# Fitting a minibinder to a PilT domain protein

A binder for this site has to suit hydrophobic and charged side chains lying close together. Nonpolar groups gain from being covered, whereas a charge shielded from water generally needs a polar partner to repay the cost. The target is a PilT domain protein from Spirochaetota, and the binder is a helical miniprotein of 90 residues.

Target sequence: MIIVLDASGAVEAALDREKGKQILDLLKVADITISPDIFISEATNVFWKYRKFSQFNDEICLKGIEFCINLIDDFVDSNNLWRESYFEGIKNQSSTYDMFYLVTARRNGAMLVTMDKKLNSIAKQYGIPIIEN

Starting binder sequence: MKKTRKELEKELKELYKRAKQIVKDYEEEKRELYKKYLGYPSDPGDSVEPLYAVANSRQEYLEVYLAEYLAEWMPIRVMRKIKRIKEALA

A model of the two together, with the target as the first chain:
Amino acid sequence: MIIVLDASGAVEAALDREKGKQILDLLKVADITISPDIFISEATNVFWKYRKFSQFNDEICLKGIEFCINLIDDFVDSNNLWRESYFEGIKNQSSTYDMFYLVTARRNGAMLVTMDKKLNSIAKQYGIPIIEN
Amino acid sequence: MKKTRKELEKELKELYKRAKQIVKDYEEEKRELYKKYLGYPSDPGDSVEPLYAVANSRQEYLEVYLAEYLAEWMPIRVMRKIKRIKEALA
């Protein structure tokens, strides 16, 4: 089983939130966890926001980012993804950032793991496996 | 995009070396956090309760939580990659 993990799913695990244990358990049984390389930028920015607005300090933010990156086995080069992701963004009236994850999951027959409700809804419409709540 | 047999064999050898170092690094970080929050590390092989039970803040809890999960999970991740390379070499 191949998993595509987005930044929101990784942060859920890094902060030991409600779905974090379930996500980590899925990652342990997966054959490989992959993500588009924009994941690194997004995870970094999520923790930057926690530093700015949620009273996290630099030490925990840097560890959180490191944790998120280390959940990913291989990063897919966004140079290989941007054209299809652009058109999917138009079609679904959604951020192209989200479509990088969708396209990566579809191309690899992967389960998409995300906390984003809209991205989960789009993935379900495409028959892409998601975590059911 | 396919790697040659020679490239895969080189990657496998380097991965075994890196695996030993990764495990050592994360276990050492965990021991240092246990020493920081509980005092001195126990004897090798002793089991220590998760430090989240004694953490005084969310940050202290997350330091221990992240270290424990990485120490447990990273060996599994590395072994998973080794298996994939061996399958490609078969």

All structures and binding effects described here are computed, and none has been measured.

The binder meets the target mainly through its third helix. That helix starts near target L15, D16 and E59, crosses a largely nonpolar stretch around target F67, L27 and L71, and ends beside target D73 and D74. Each trial mutates the reference, meaning the best design so far. All mutations are in the binder.

## Trial 1: Y61D

Binder Y61, early in the third helix, lies against target D16 and hydrogen bonds to it. The predicted effect of Y61D on binding is negative, so the starting design remains the reference. Aspartate makes no lasting contact with the target. It is probably too short to replace tyrosine, and its charge is a poor match for another aspartate.

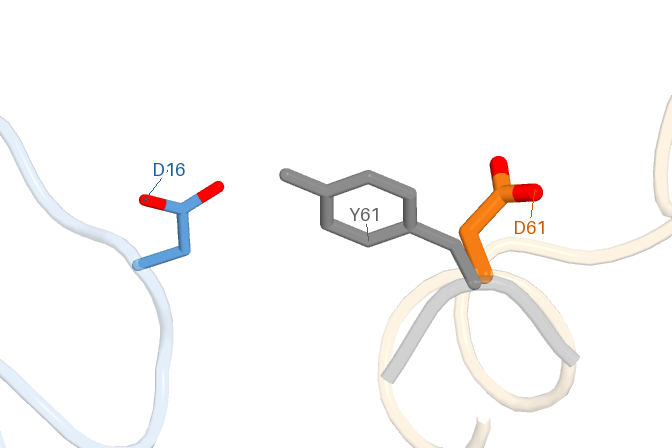
Y61D beside target D16, with the old side chain in gray, the new one in orange and target residues in blue. The close-ups each come from a single predicted structure, whose polar contacts are dashed; a bond that most other predictions lack is treated as absent in the text.

## Trial 2: W73T

Binder W73, midway along the contact helix, rests on target L27, K28 and L71. The thing to know about W73T is that it is predicted to weaken the interaction, and it is dropped. Threonine loses these contacts. Binder R77 shifts toward target L71, and binder R80 loses its salt bridge to target D73. A small polar side chain likely cannot cover the surface that the ring covered.

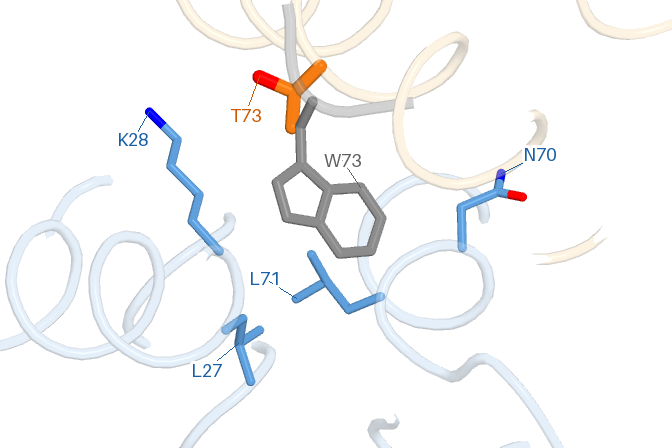
W73T with target L27, K28, N70 and L71.

## Trial 3: Y69E

Binder Y69, one turn earlier, touches target L24 and F67. Introducing Y69E is expected to raise binding, and this variant becomes the reference. Glutamate keeps the contact with F67, loses L24 and forms no new salt bridge. The contacts do not explain the gain, though they suggest that a ring is unnecessary here.

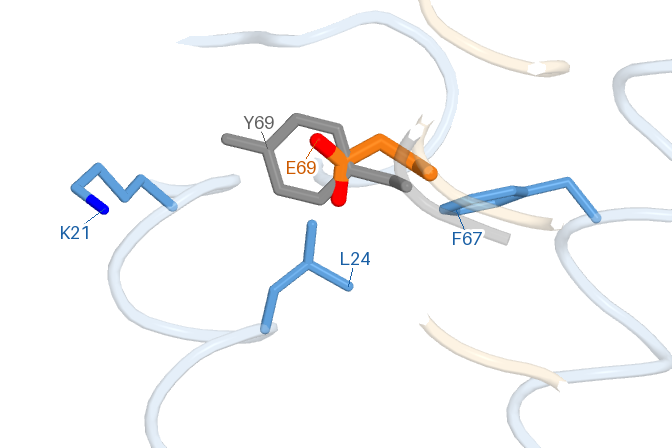
Y69E with target K21, L24 and F67.

## Trial 4: K10E

Binder K10 sits in the first helix and has no persistent contact with the target. The computed effect of K10E is essentially neutral, and lysine stays. Glutamate makes no contact either, so the charge reversal is probably too far from the interface to matter.

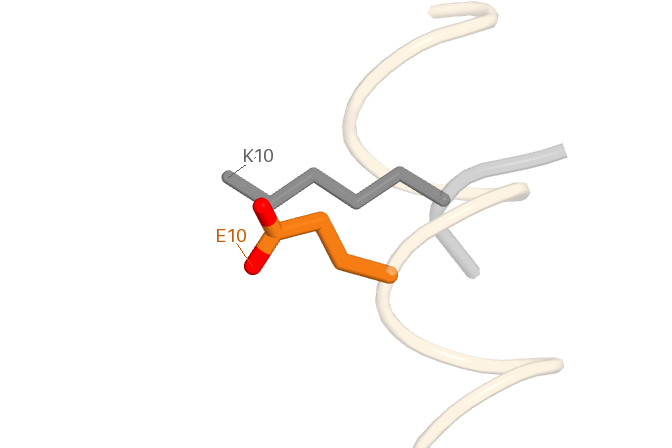
K10E, with no target residue close enough to show.

## Trial 5: Y61F+L66Q+W73D

Along the contact helix, binder Y61 hydrogen bonds to target D16, and binder L66 nestles against target A14, K63 and F67. Binder W73 covers target L27, K28 and L71 and bonds to the backbone of target N70.

This combination is predicted to weaken the interaction greatly, and it is discarded. The variant cannot be placed reliably on the target, so its contacts are unknown. Removing a hydroxyl while putting polar groups on two largely nonpolar patches is plausibly costly, but no single mutation can be blamed.

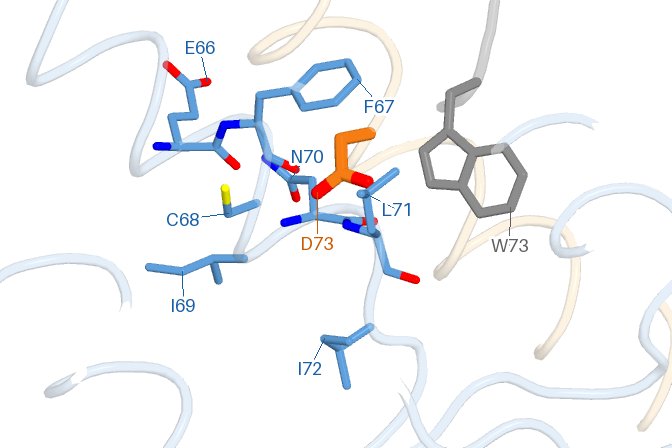
W73D near target F67, N70 and L71, with the variant overlaid on the reference pose.

## Trial 6: L62S

Binder L62, early in the contact helix, sits against target L15 and F56. Introducing L62S is expected to lower binding, so leucine is retained. Serine only grazes target F56 and I60, and neighboring binder R58 and Q59 lose their hydrogen bonds to the target. Leucine likely fills a hydrophobic patch and steadies this end of the helix.

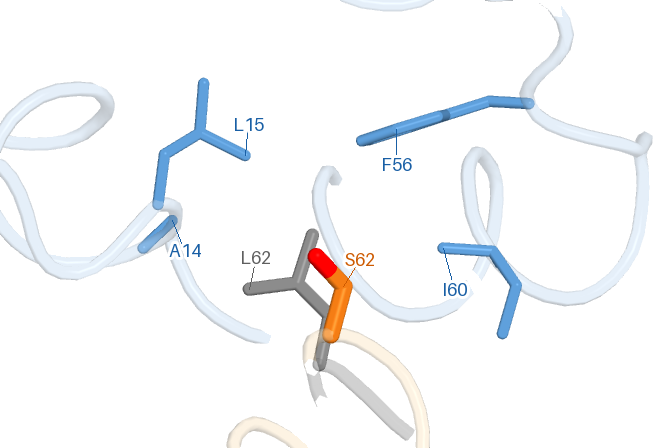
L62S with target A14, L15, F56 and I60.

## Trial 7: Y65F

Binder Y65, a turn further along, leans on target D16 and hydrogen bonds to the backbone of target A13. The modelled effect of Y65F on binding is about neutral, and the reference keeps tyrosine. Phenylalanine preserves the D16 contact without the hydrogen bond. The hydroxyl may add little because bonding to the target replaces a similar bond to water.

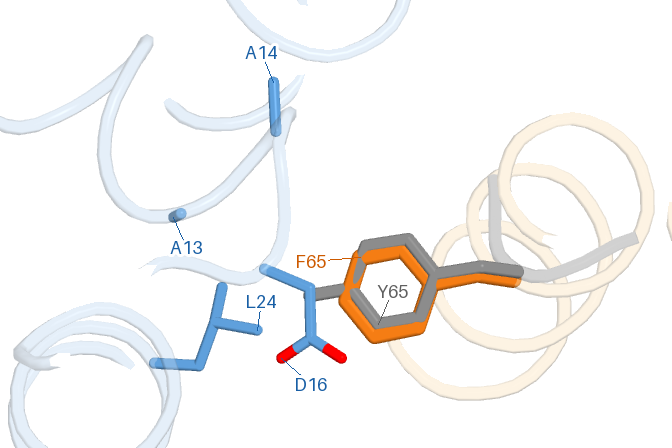
Y65F with target A13, A14, D16 and L24.

## Trial 8: E63K+E72L+W73F

In the contact helix, binder E63 touches target I60 and lies near the like charge of target E59. Binder E72 forms a salt bridge with target K28, and binder W73 covers target L27, K28 and L71 while bonding to the N70 backbone.

Together, these mutations are predicted to strengthen the interaction, and all are carried into the new reference. Binder K63 pairs with target E59, binder L72 has no stable contact, and binder F73 covers the same patch without the backbone bond. Binder I76 now touches target K28. Replacing repulsion with attraction is a plausible benefit, but this trial cannot apportion the credit.

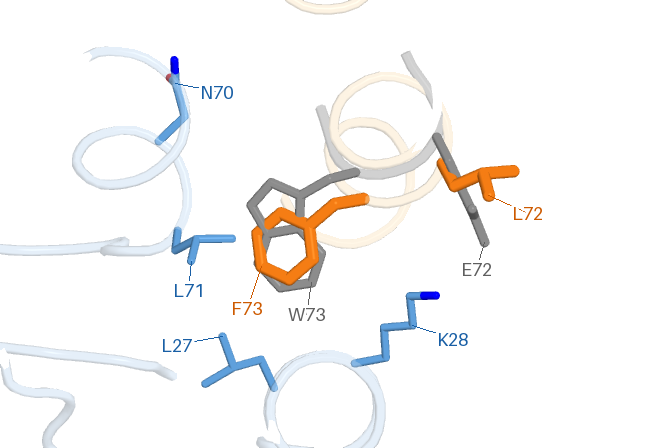
W73F and E72L with target L27, K28, N70 and L71.

## Trial 9: V54A

Binder V54, in the second helix, makes no sustained contact with the target. Introducing V54A is expected to raise binding, and the reference takes the alanine. It makes no contact either, and some contacts elsewhere disappear, so the interface offers no explanation. Alanine favors helices more than valine does, which might help the binder hold its shape.

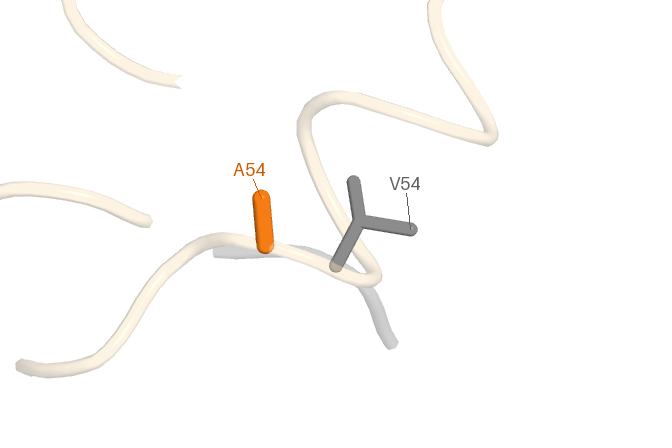
V54A, with no target residue near enough to draw.

## Trial 10: L66A+E69Q+R77E

In the contact helix, binder L66 touches target A14, K63 and F67, binder E69 also touches F67, and binder R77 forms a salt bridge with target D73.

The predicted effect of L66A+E69Q+R77E is strongly negative, and the reference is unchanged. No dependable bound arrangement emerges. Shrinking the leucine could leave a gap, and glutamate at 77 could repel target D73, but the individual effects cannot be separated.

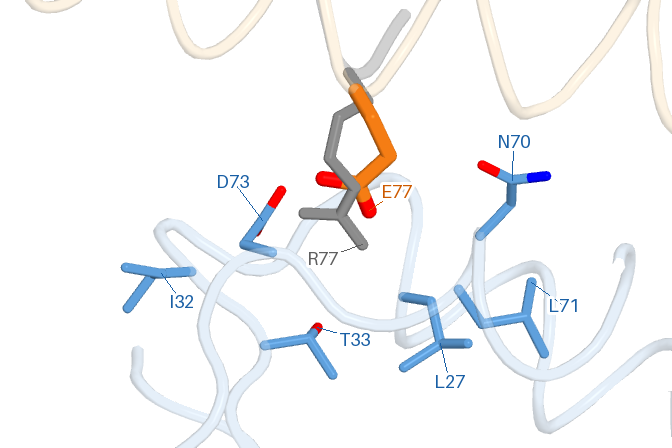
R77E near target N70, L71 and D73, with the variant superimposed on the reference pose.

## Trial 11: M74L

Binder M74, in the contact helix, lies against target N70. M74L is predicted to leave the interaction much as it is, and methionine stays. Leucine makes the same contact, although binder R84 loses a hydrogen bond to the backbone of target D31. Either medium-sized nonpolar side chain appears adequate.

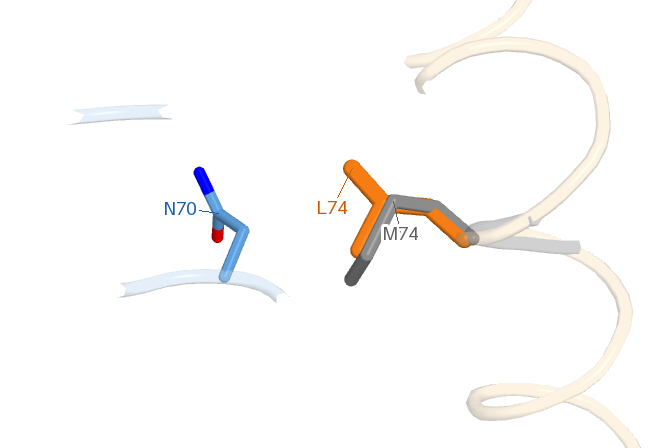
M74L beside target N70.

## Trial 12: K63H

Binder K63, early in the contact helix, forms a salt bridge with target E59 and touches target I60. Introducing K63H is expected to leave binding roughly intact, so the reference keeps lysine. Histidine hydrogen bonds to E59 and touches both target residues. This suggests that a hydrogen bond donor can serve without a full positive charge.

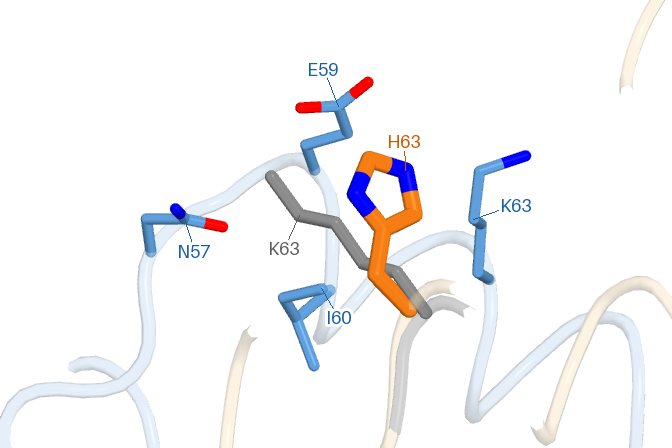
K63H with target N57, E59, I60 and K63.

## Trial 13: K63E

This trial returns the same binder lysine, still paired with target E59 and touching target I60, to its starting identity. The computed effect of K63E on binding is negative, and lysine stays. Glutamate gains a salt bridge with the target's own K63 but again sits close to target E59. Since lysine and histidine both fare better, E59 seems to set the preference here. This also suggests that E63K contributed in trial 8.

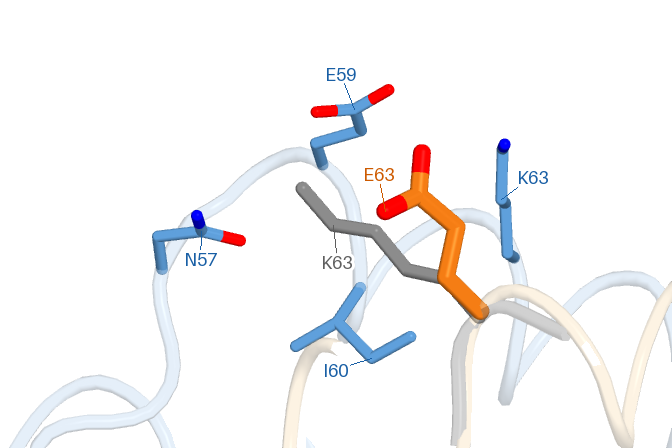
K63E with target N57, E59, I60 and K63.

## Trial 14: I76Q

Binder I76, later in the contact helix, rests against target K28. The thing to know about I76Q is that it is predicted to weaken the interaction sharply, and it is set aside. Glutamine only brushes K28. Lysine has a long hydrocarbon stem beneath its charged tip, and isoleucine probably suits that stem better than an amide does.

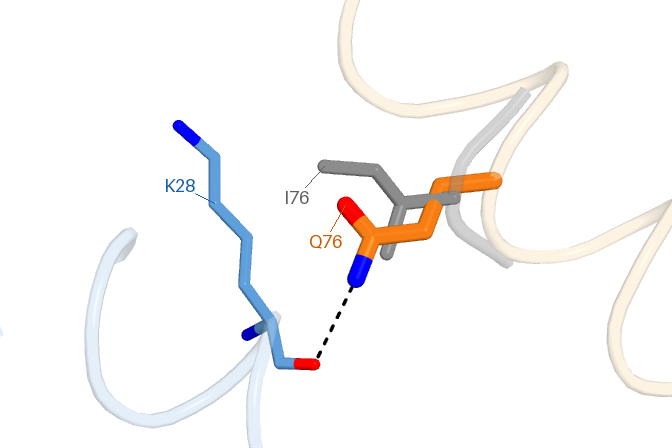
I76Q beside target K28.

## Trial 15: L70V

Binder L70, in the middle of the contact helix, touches target F67 and N70. Introducing L70V is expected to lower binding substantially, so leucine remains. Valine still meets F67 but no longer reaches N70. Its shorter reach and poorer fit to a helix may both count, as one lost contact hardly explains so large a change.

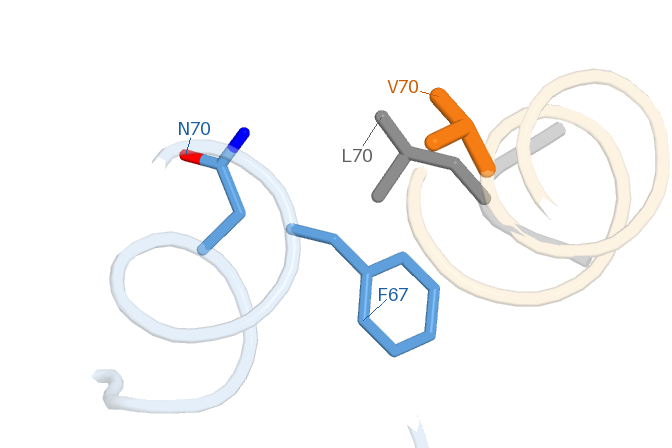
L70V with target F67 and N70.

## Trial 16: K81R

Binder K81, toward the end of the contact helix, has no lasting partner on the target. The predicted effect of K81R on binding is positive, and this variant becomes the reference. Arginine forms a salt bridge with target D74 and a hydrogen bond to the backbone of target D73. The charge is unchanged, so the gain likely comes from the reach and multiple hydrogen bond donors of its guanidinium group.

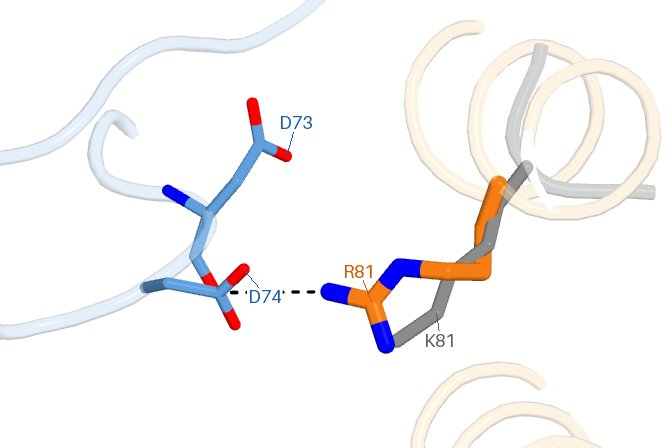
K81R with target D73 and D74.

## The final design

The best design overall carries V54A+E63K+Y69E+E72L+W73F+K81R. It is predicted to bind far better than the starting design, and its interface is modelled with confidence.

Final binder sequence: MKKTRKELEKELKELYKRAKQIVKDYEEEKRELYKKYLGYPSDPGDSVEPLYAAANSRQEYLKVYLAEELALFMPIRVMRRIKRIKEALA

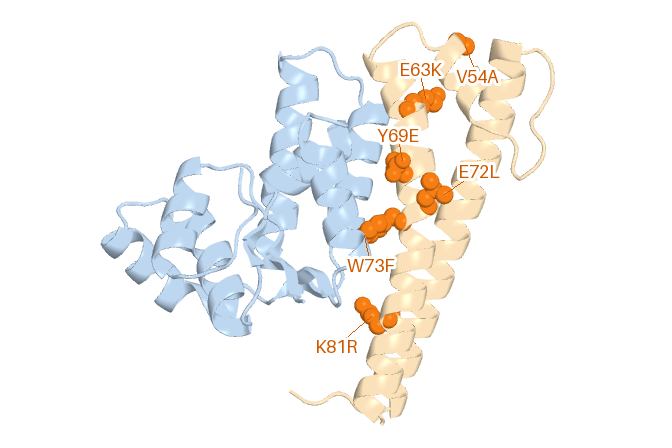
The final complex, with the target in pale blue, the binder in pale orange and side chains that differ from the start as orange spheres.

## What this target wants from a binder

The predictions favor a helix with a well-fitted nonpolar face. They favor leucine at binder 62 against target L15 and F56, leucine at 70 against target F67 and N70, an aromatic ring at 73 over target L27, K28 and L71, and isoleucine at 76 beside target K28. Small or polar replacements fare worse at these positions, and even valine is a poor substitute at 70. Binder L66 belongs to this face too, although it is only mutated in combinations.

Around that face, the predictions favor partners for the target's acids: tyrosine at binder 61 for target D16, lysine or histidine at 63 for target E59, and arginine at 81 for target D74. Binder R77 and R80 pair with target D73, but neither is tested alone. Acidic side chains at binder 61 and 63 are best avoided.

Binder 65 accepts either tyrosine or phenylalanine, and 74 either methionine or leucine. Glutamate at 69 and alanine at 54 are also favored, for reasons the contacts leave open.